# Mutating a nanobody against a Tenacibaculum NlpE-like protein

The target is an NlpE-like protein from Tenacibaculum, possibly a single domain of it.

Target sequence: MRKITLVLFLFTTVFSSIAQNREGSLFYSTVEKTDSIYKANVDIYEVGKIEYIQIQLVDENKNELASEMAQLINREGKYFLSFKNTEKPVYPENIELTLKNEYNEINYPQINIKLYDASLRILDYSQTVFY

Starting nanobody, numbered sequentially rather than by an antibody scheme: EVQLVESGGGLVQAGGSLRLSCAASGFTLSNYPMTWYRQAPGKEREWVAAIPTEFPGTYADSVKGRFTISRDNSKNTVYLQMNSLKPEDTAVYYCNVIDPSSAWPNIQYWGQGTQVTVSS

This is the structural model for those sequences.
Amino acid sequence: MRKITLVLFLFTTVFSSIAQNREGSLFYSTVEKTDSIYKANVDIYEVGKIEYIQIQLVDENKNELASEMAQLINREGKYFLSFKNTEKPVYPENIELTLKNEYNEINYPQINIKLYDASLRILDYSQTVFY
Amino acid sequence: EVQLVESGGGLVQAGGSLRLSCAASGFTLSNYPMTWYRQAPGKEREWVAAIPTEFPGTYADSVKGRFTISRDNSKNTVYLQMNSLKPEDTAVYYCNVIDPSSAWPNIQYWGQGTQVTVSS
């Protein structure tokens, strides 16, 4: 899964600071980095008031380098994800978000996944740092 | 420095219309979701409308169908068009931005507000 996490497991040392600092309580997420692309898989336990999902790339100085927002749409119990001008049916347990990094030489990039309600209040979030 | 300045409030008769403006400086509005709140005397601040970066606006039930949120990126300004105004819409209206670039916690900025008074 996470290449950094797998390396830590093989060495039996626990470096939680290189995996992530906080996991969400309403969802589980994994983030993989391949070349310039970050791919998140998001598993939402209960949709509740969740309306938007943001994937955000931040550098070590907390500057936002890239961000994309998706809307989770509920139509009578069926869910659709509006993301990058495309709407597709989804299961809340398996939402994919991608974010392209167009910057070179980013130190300690961090991916934030944030969940928002309709008023744009944050309901939950997670952070994944790549070393 | 981030600043938000609301304008366009005033006194209007019930059934009338007003357009509020929220001019932003210190950041590029098009990159951030924007929200309108209102607060009547003696009441808690309540959400009115929100406009995400690439999605249609959302509205509180009490204003849906009567209010429209929009943005003009060339003027770095968000608008709240208020139609069919009722005395219950009387309040100070605030715009708000949540800085999505903050990794933790989200930083919010508020304007000073503009008074809307709807007479019966």

Every structure and outcome here is a computed prediction, not a laboratory measurement.

## 1. Positions 55, 102 and 106

The first variant changes the binder's phenylalanine 55 to aspartate, serine 102 to aspartate and asparagine 106 to arginine. In CDR2, Phe55 rests against the target's Tyr52, Met69, Ala70, Gln71 and Ser82. In CDR3, Asn106 and the Ser102 backbone hydrogen-bond to target Lys114, and Asn106 also touches Ile122.

Versus the starting design, this variant is predicted to bind worse and is dropped. It has no reliable pose. A charge on the partly hydrophobic patch around position 55 may be costly, as may arginine beside a lysine, but the effects cannot be separated.

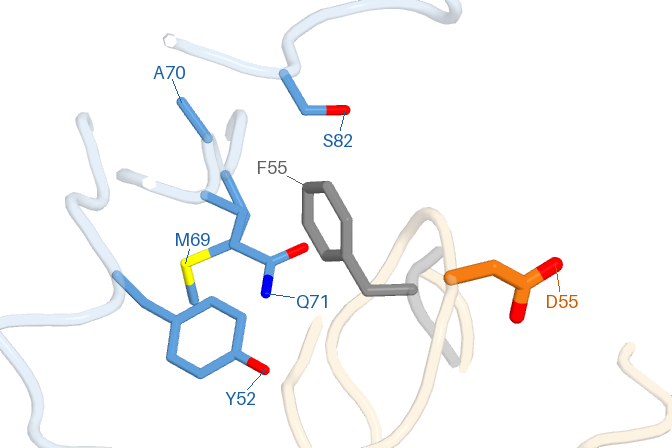
Phenylalanine 55 to aspartate, with the old side chain gray, the new one orange, and target Tyr52, Met69, Ala70, Gln71 and Ser82 blue. Here and below, any dashes link polar atoms that lie close in one sampled model; some don't hold up in repeat predictions, and the text doesn't count them.

## 2. Position 55

This variant changes phenylalanine 55 to isoleucine, replacing the ring that covers target Tyr52, Met69, Ala70, Gln71 and Ser82.

Predicted affinity is roughly retained, and the starting design stays. Ile55 keeps those contacts except Ser82, while binder Thr35 newly meets target Leu120 and binder Thr58 meets target Tyr52. A hydrophobic side chain apparently serves here without being aromatic.

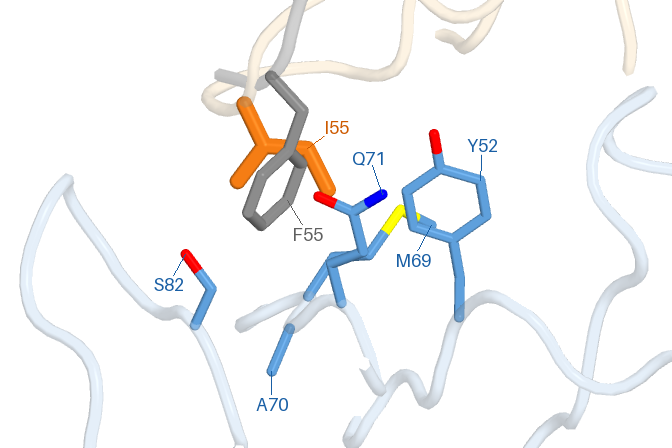
Phenylalanine 55 to isoleucine, beside target Tyr52, Met69, Ala70, Gln71 and Ser82.

## 3. Position 104

The mutation is tryptophan 104 to isoleucine, in CDR3, where the indole ring lies against target Tyr125.

The change is predicted to be about neutral for binding and is not kept. Ile104 makes no lasting target contact, which suggests that the tryptophan contributes little overall.

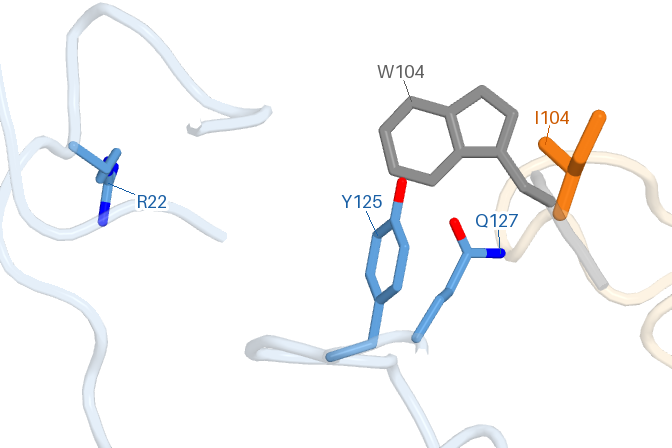
Tryptophan 104 to isoleucine, with target Arg22, Tyr125 and Gln127.

## 4. Positions 55, 103 and 104

This variant combines phenylalanine 55 to methionine, alanine 103 to proline and tryptophan 104 to tyrosine. Phe55 covers the patch around target Tyr52, the Ala103 backbone hydrogen-bonds to target Gln127, and Trp104 touches target Tyr125.

In the model, this form performs on a par with the starting design, which stays. Its pose is too uncertain to show whether each mutation is harmless or gains and losses cancel.

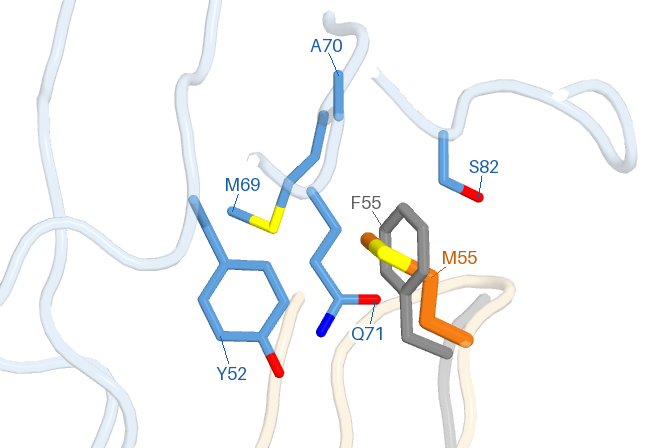
Phenylalanine 55 to methionine, with target Tyr52, Met69, Ala70, Gln71 and Ser82.

## 5. Positions 55, 104 and 106

The mutations are phenylalanine 55 to arginine, tryptophan 104 to tyrosine and asparagine 106 to aspartate. On the target, Phe55 meets the Tyr52 patch, Trp104 meets Tyr125, and Asn106 meets Lys114 and Ile122.

The binder is now expected to bind less readily, so the variant is discarded. No dependable pose emerges. As in variant 1, position 55 gains a charge and Asn106 is replaced, and either could be responsible.

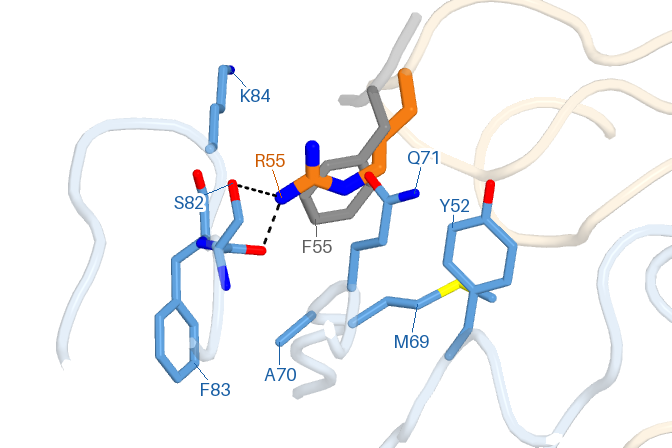
Phenylalanine 55 to arginine, among target residues including Tyr52, Met69, Gln71 and Lys84.

## 6. Position 106

Here the sole mutation is asparagine 106 to leucine. The asparagine hydrogen-bonds to target Lys114 and leans on Ile122.

This variant is a weaker predicted binder than the starting design and is set aside. Its placement is uncertain, but leucine's side chain cannot hydrogen-bond. Since the variants carrying arginine or aspartate also lose ground, a neutral amide may suit this site particularly well.

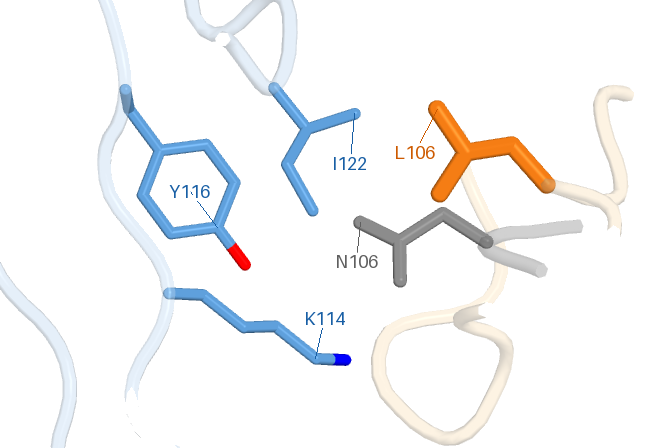
Asparagine 106 to leucine, with target Lys114, Tyr116 and Ile122.

## 7. Position 98

This variant changes isoleucine 98 to proline near the start of CDR3, where Ile98 sits against target Leu120.

It is predicted to bind about as well as the starting design, which stays. Pro98 only grazes target Tyr116, and the backbone of binder Pro100 loses its hydrogen bonds to target Gln56 and Lys114. Gains in CDR1 may compensate: Tyr32 hydrogen-bonds to target Glu64, and Pro33 reaches target Met69.

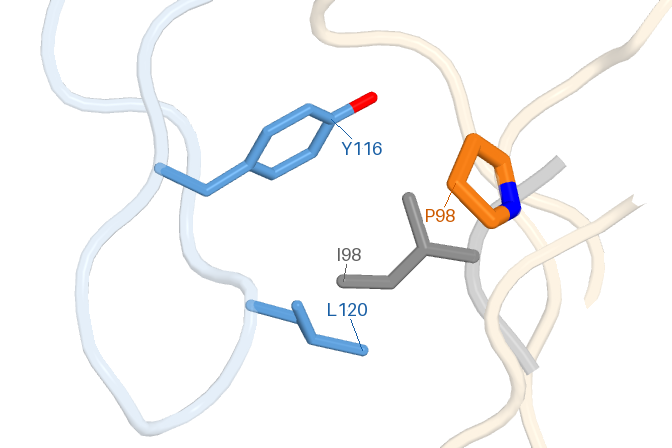
Isoleucine 98 to proline, with target Tyr116 and Leu120.

## 8. Position 98

The mutation is isoleucine 98 to arginine, again replacing a side chain that touches target Leu120.

Computed affinity is diminished, and Ile98 remains. The complex cannot be modelled with confidence, but a long, charged side chain is plausibly a poorer neighbor for leucine than nonpolar isoleucine or proline.

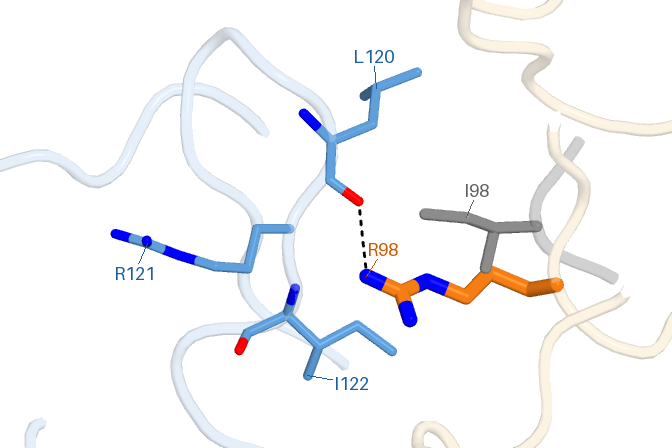
Isoleucine 98 to arginine, with target Leu120, Arg121 and Ile122.

## 9. Position 104

This variant changes tryptophan 104 to proline, replacing the large ring that rests on target Tyr125.

The mutation is predicted to benefit binding, and the variant becomes the best design so far. Pro104 touches target Asn112 and Lys114 as well as Tyr125. The backbones of binder Pro100 and Ser101 gain hydrogen bonds to target Gln54 and Gln56, respectively. Because isoleucine here is neutral, shedding bulk seems insufficient. Proline restricts backbone rotation and may hold CDR3 in a better-fitting shape.

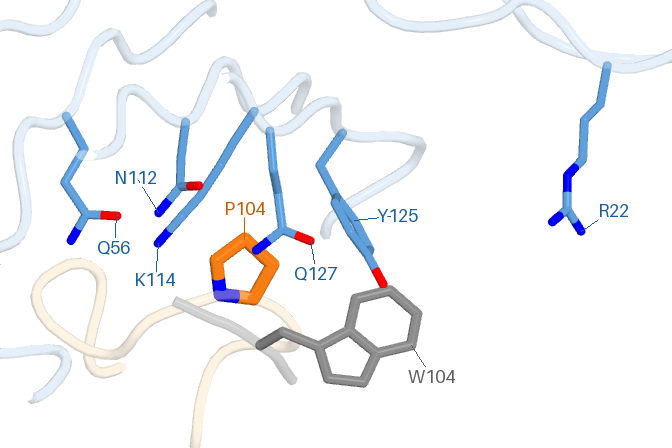
Tryptophan 104 to proline, among target residues including Gln56, Asn112, Lys114 and Tyr125.

## 10. Positions 100 and 103

With Pro104 in place, the mutations are proline 100 to leucine and alanine 103 to glycine. The Pro100 backbone hydrogen-bonds to target Gln54, Gln56 and Lys114, and Ala103 now touches target Lys62.

This form performs better in prediction than the best design so far, and both mutations are carried forward. Leu100 keeps the bonds to Gln54 and Lys114 and adds packing against target Met69 and Tyr116. Gly103 only skims the target, and Pro104 loses touch with Asn112 and Lys114. Binder Glu54 also no longer sits near the like-charged target Glu68. Added packing and eased repulsion may explain the gain, though neither mutation can take sole credit.

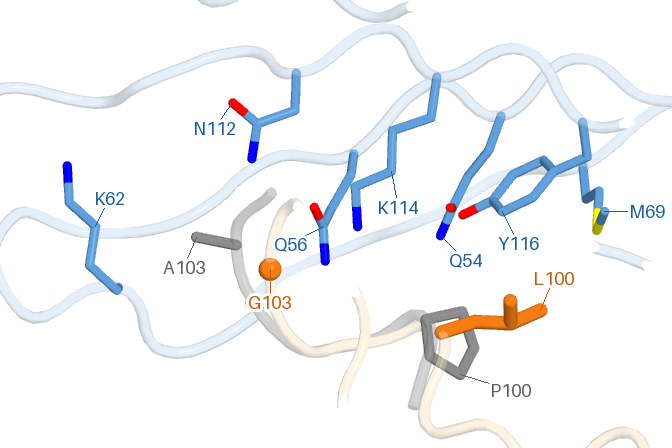
Proline 100 to leucine and alanine 103 to glycine, among target residues including Gln54, Lys62, Met69, Lys114 and Tyr116.

## 11. Position 56

The mutation is proline 56 to methionine, in CDR2, where the proline just brushes target Tyr52.

The binder is now predicted to engage the target less readily, so Pro56 stays. Met56 has the same faint contact. The loop may be giving up proline's rigidity without gaining any packing.

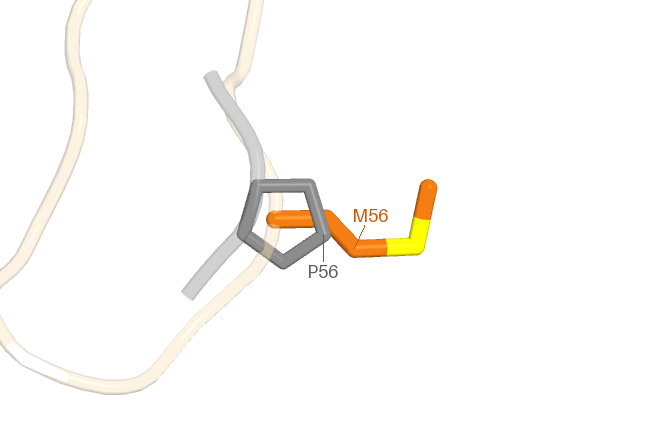
Proline 56 to methionine, with no target residue close enough to be drawn.

## 12. Position 100

This variant changes leucine 100 to methionine. Leu100 lies against target Met69 and Tyr116, and its backbone hydrogen-bonds to Gln54 and Lys114.

The variant is a stronger predicted binder than the best design so far and replaces it. Met100 keeps these contacts, reaches target Leu120 and restores the backbone bond to target Gln56. Its longer, unbranched side chain probably follows this hydrophobic surface more easily.

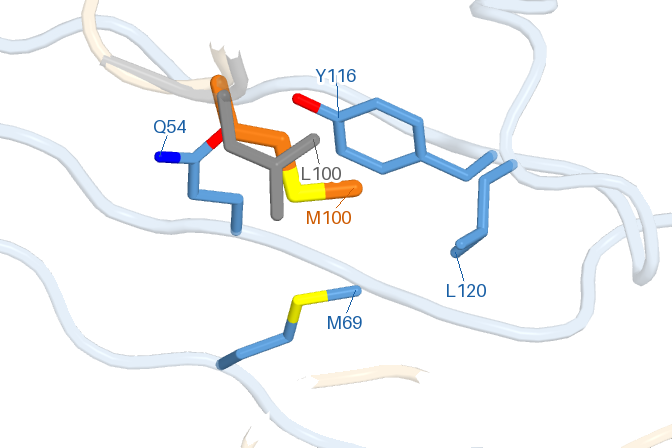
Leucine 100 to methionine, with target Gln54, Met69, Tyr116 and Leu120.

## 13. Positions 35, 102 and 103

The mutations are threonine 35 to proline, serine 102 to glycine and glycine 103 to arginine. Thr35, in CDR1, lightly touches target Ser119 and Leu120. The Ser102 backbone hydrogen-bonds to target Lys114, and Gly103 grazes target Asn112 and Lys114.

Versus the best design so far, this variant is predicted to bind far worse and is rejected. Without a trustworthy pose, the cause is conjecture. Proline may disturb the strand at the end of CDR1, glycine may loosen CDR3, or arginine may repel nearby target lysines.

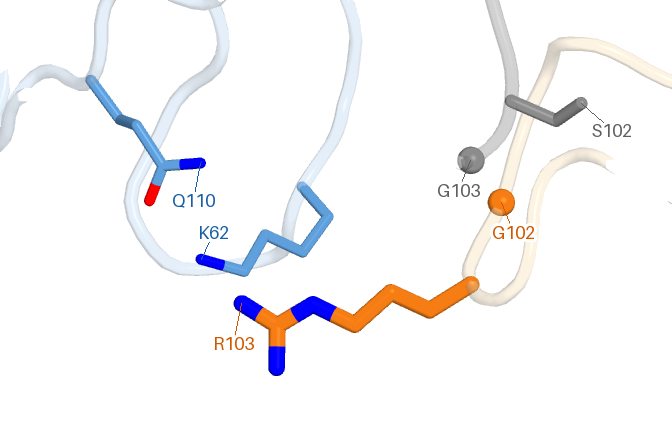
Serine 102 to glycine and glycine 103 to arginine, laid onto the earlier design's pose, with target Lys62 and Gln110.

## 14. Position 56

Proline 56 to methionine is now made in the design carrying Met100, where Pro56 has glancing contact with target Tyr52 and Gln71.

Predicted affinity falls relative to the best design so far, and the mutation is dropped. Met56 only brushes Tyr52, again suggesting that this loop does not bring the longer side chain close enough to pack.

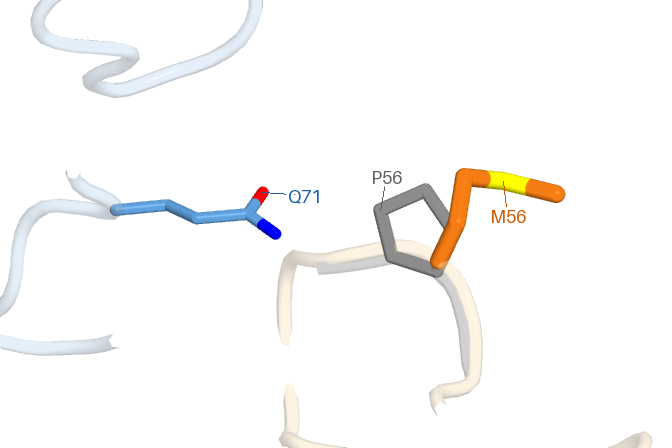
Proline 56 to methionine, with target Gln71.

## 15. Positions 50, 58 and 105

This variant combines alanine 50 to aspartate, threonine 58 to lysine and proline 105 to isoleucine. In CDR2, Ala50 sits against target Leu120, and Thr58 hydrogen-bonds to the backbone of target Ala118. In CDR3, Pro105 skims target Ile122.

The combination is predicted to be severely detrimental to binding and is discarded. No pose is reliable. Burying aspartate against leucine, losing the threonine's hydrogen bond and relaxing CDR3 are all possible causes.

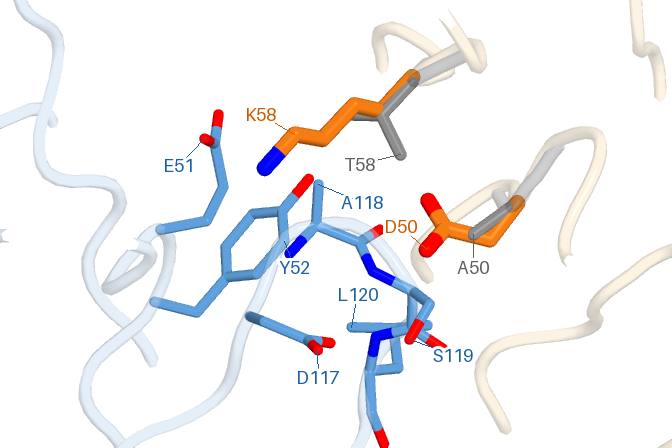
Threonine 58 to lysine and alanine 50 to aspartate, laid onto the earlier design's pose, among target residues including Tyr52, Ala118 and Leu120.

## 16. Positions 56, 57 and 58

The mutations are proline 56 to methionine, glycine 57 to serine and threonine 58 to serine. Pro56 grazes target Tyr52 and Gln71, Gly57 has no persistent contact, and Thr58 hydrogen-bonds to the backbone of target Ala118.

This form is predicted to perform better than the best design so far, and all three mutations are kept. Met56 now covers target Tyr52, Met69, Ala70 and Gln71, while Phe55 shifts to target Asn85. The Ser57 backbone hydrogen-bonds to Gln71. Ser58 keeps the bond to Ala118 and bonds to Tyr52 through both backbone and side chain. Elsewhere, binder Pro104 gains target Ile122, and binder Pro33 loses target Leu120.

Since Met56 alone is unfavorable both times, the neighboring changes probably reshape the loop so that it can reach the patch. A mutation's value can depend on the residues beside it.

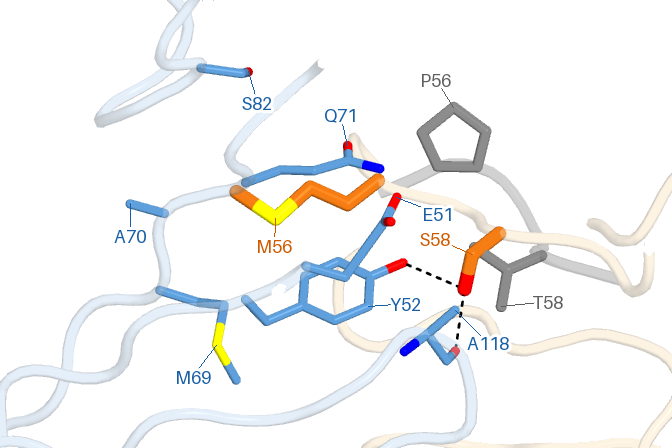
Threonine 58 to serine and proline 56 to methionine, among target residues including Tyr52, Met69, Gln71 and Ala118.

## The resulting design

Variant 16 is the best overall, with a confidently modelled interface and far better predicted binding than the start. It carries Met56, Ser57, Ser58, Met100, Gly103 and Pro104.

Final sequence: EVQLVESGGGLVQAGGSLRLSCAASGFTLSNYPMTWYRQAPGKEREWVAAIPTEFMSSYADSVKGRFTISRDNSKNTVYLQMNSLKPEDTAVYYCNVIDMSSGPPNIQYWGQGTQVTVSS

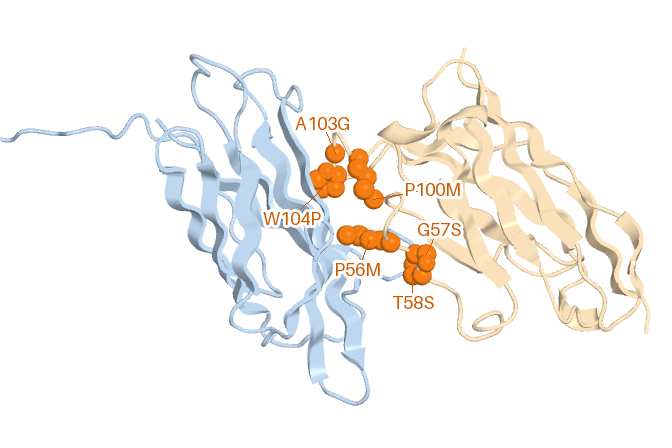
The whole final complex, with the target pale blue, the binder pale orange and the side chains that differ from the start as orange spheres.

## What this target wants from a binder

The predictions favor nonpolar side chains around target Leu120, supplied by binder Ala50, Pro52, Ile98 and Met100, with framework Trp47 against the adjacent Ala118 and Ser119. They also favor hydrophobic cover for the target patch of Tyr52, Met69, Ala70 and Gln71. Phenylalanine or isoleucine at binder position 55 can provide it, but Met56 together with Ser57 and Ser58 does better.

In CDR3, the predictions favor flexible, hydrophobic methionine at 100, proline at 104 against target Ile122 and Tyr125, and a backbone placed to hydrogen-bond with target Gln56 and Lys114.

They disfavor arginine at 98, methionine at 56 on its own and, at least in the starting design, replacing Asn106. Charges at 50, 55, 58, 102 or 103 and proline at 35 also warrant caution, although that evidence comes only from combined mutations.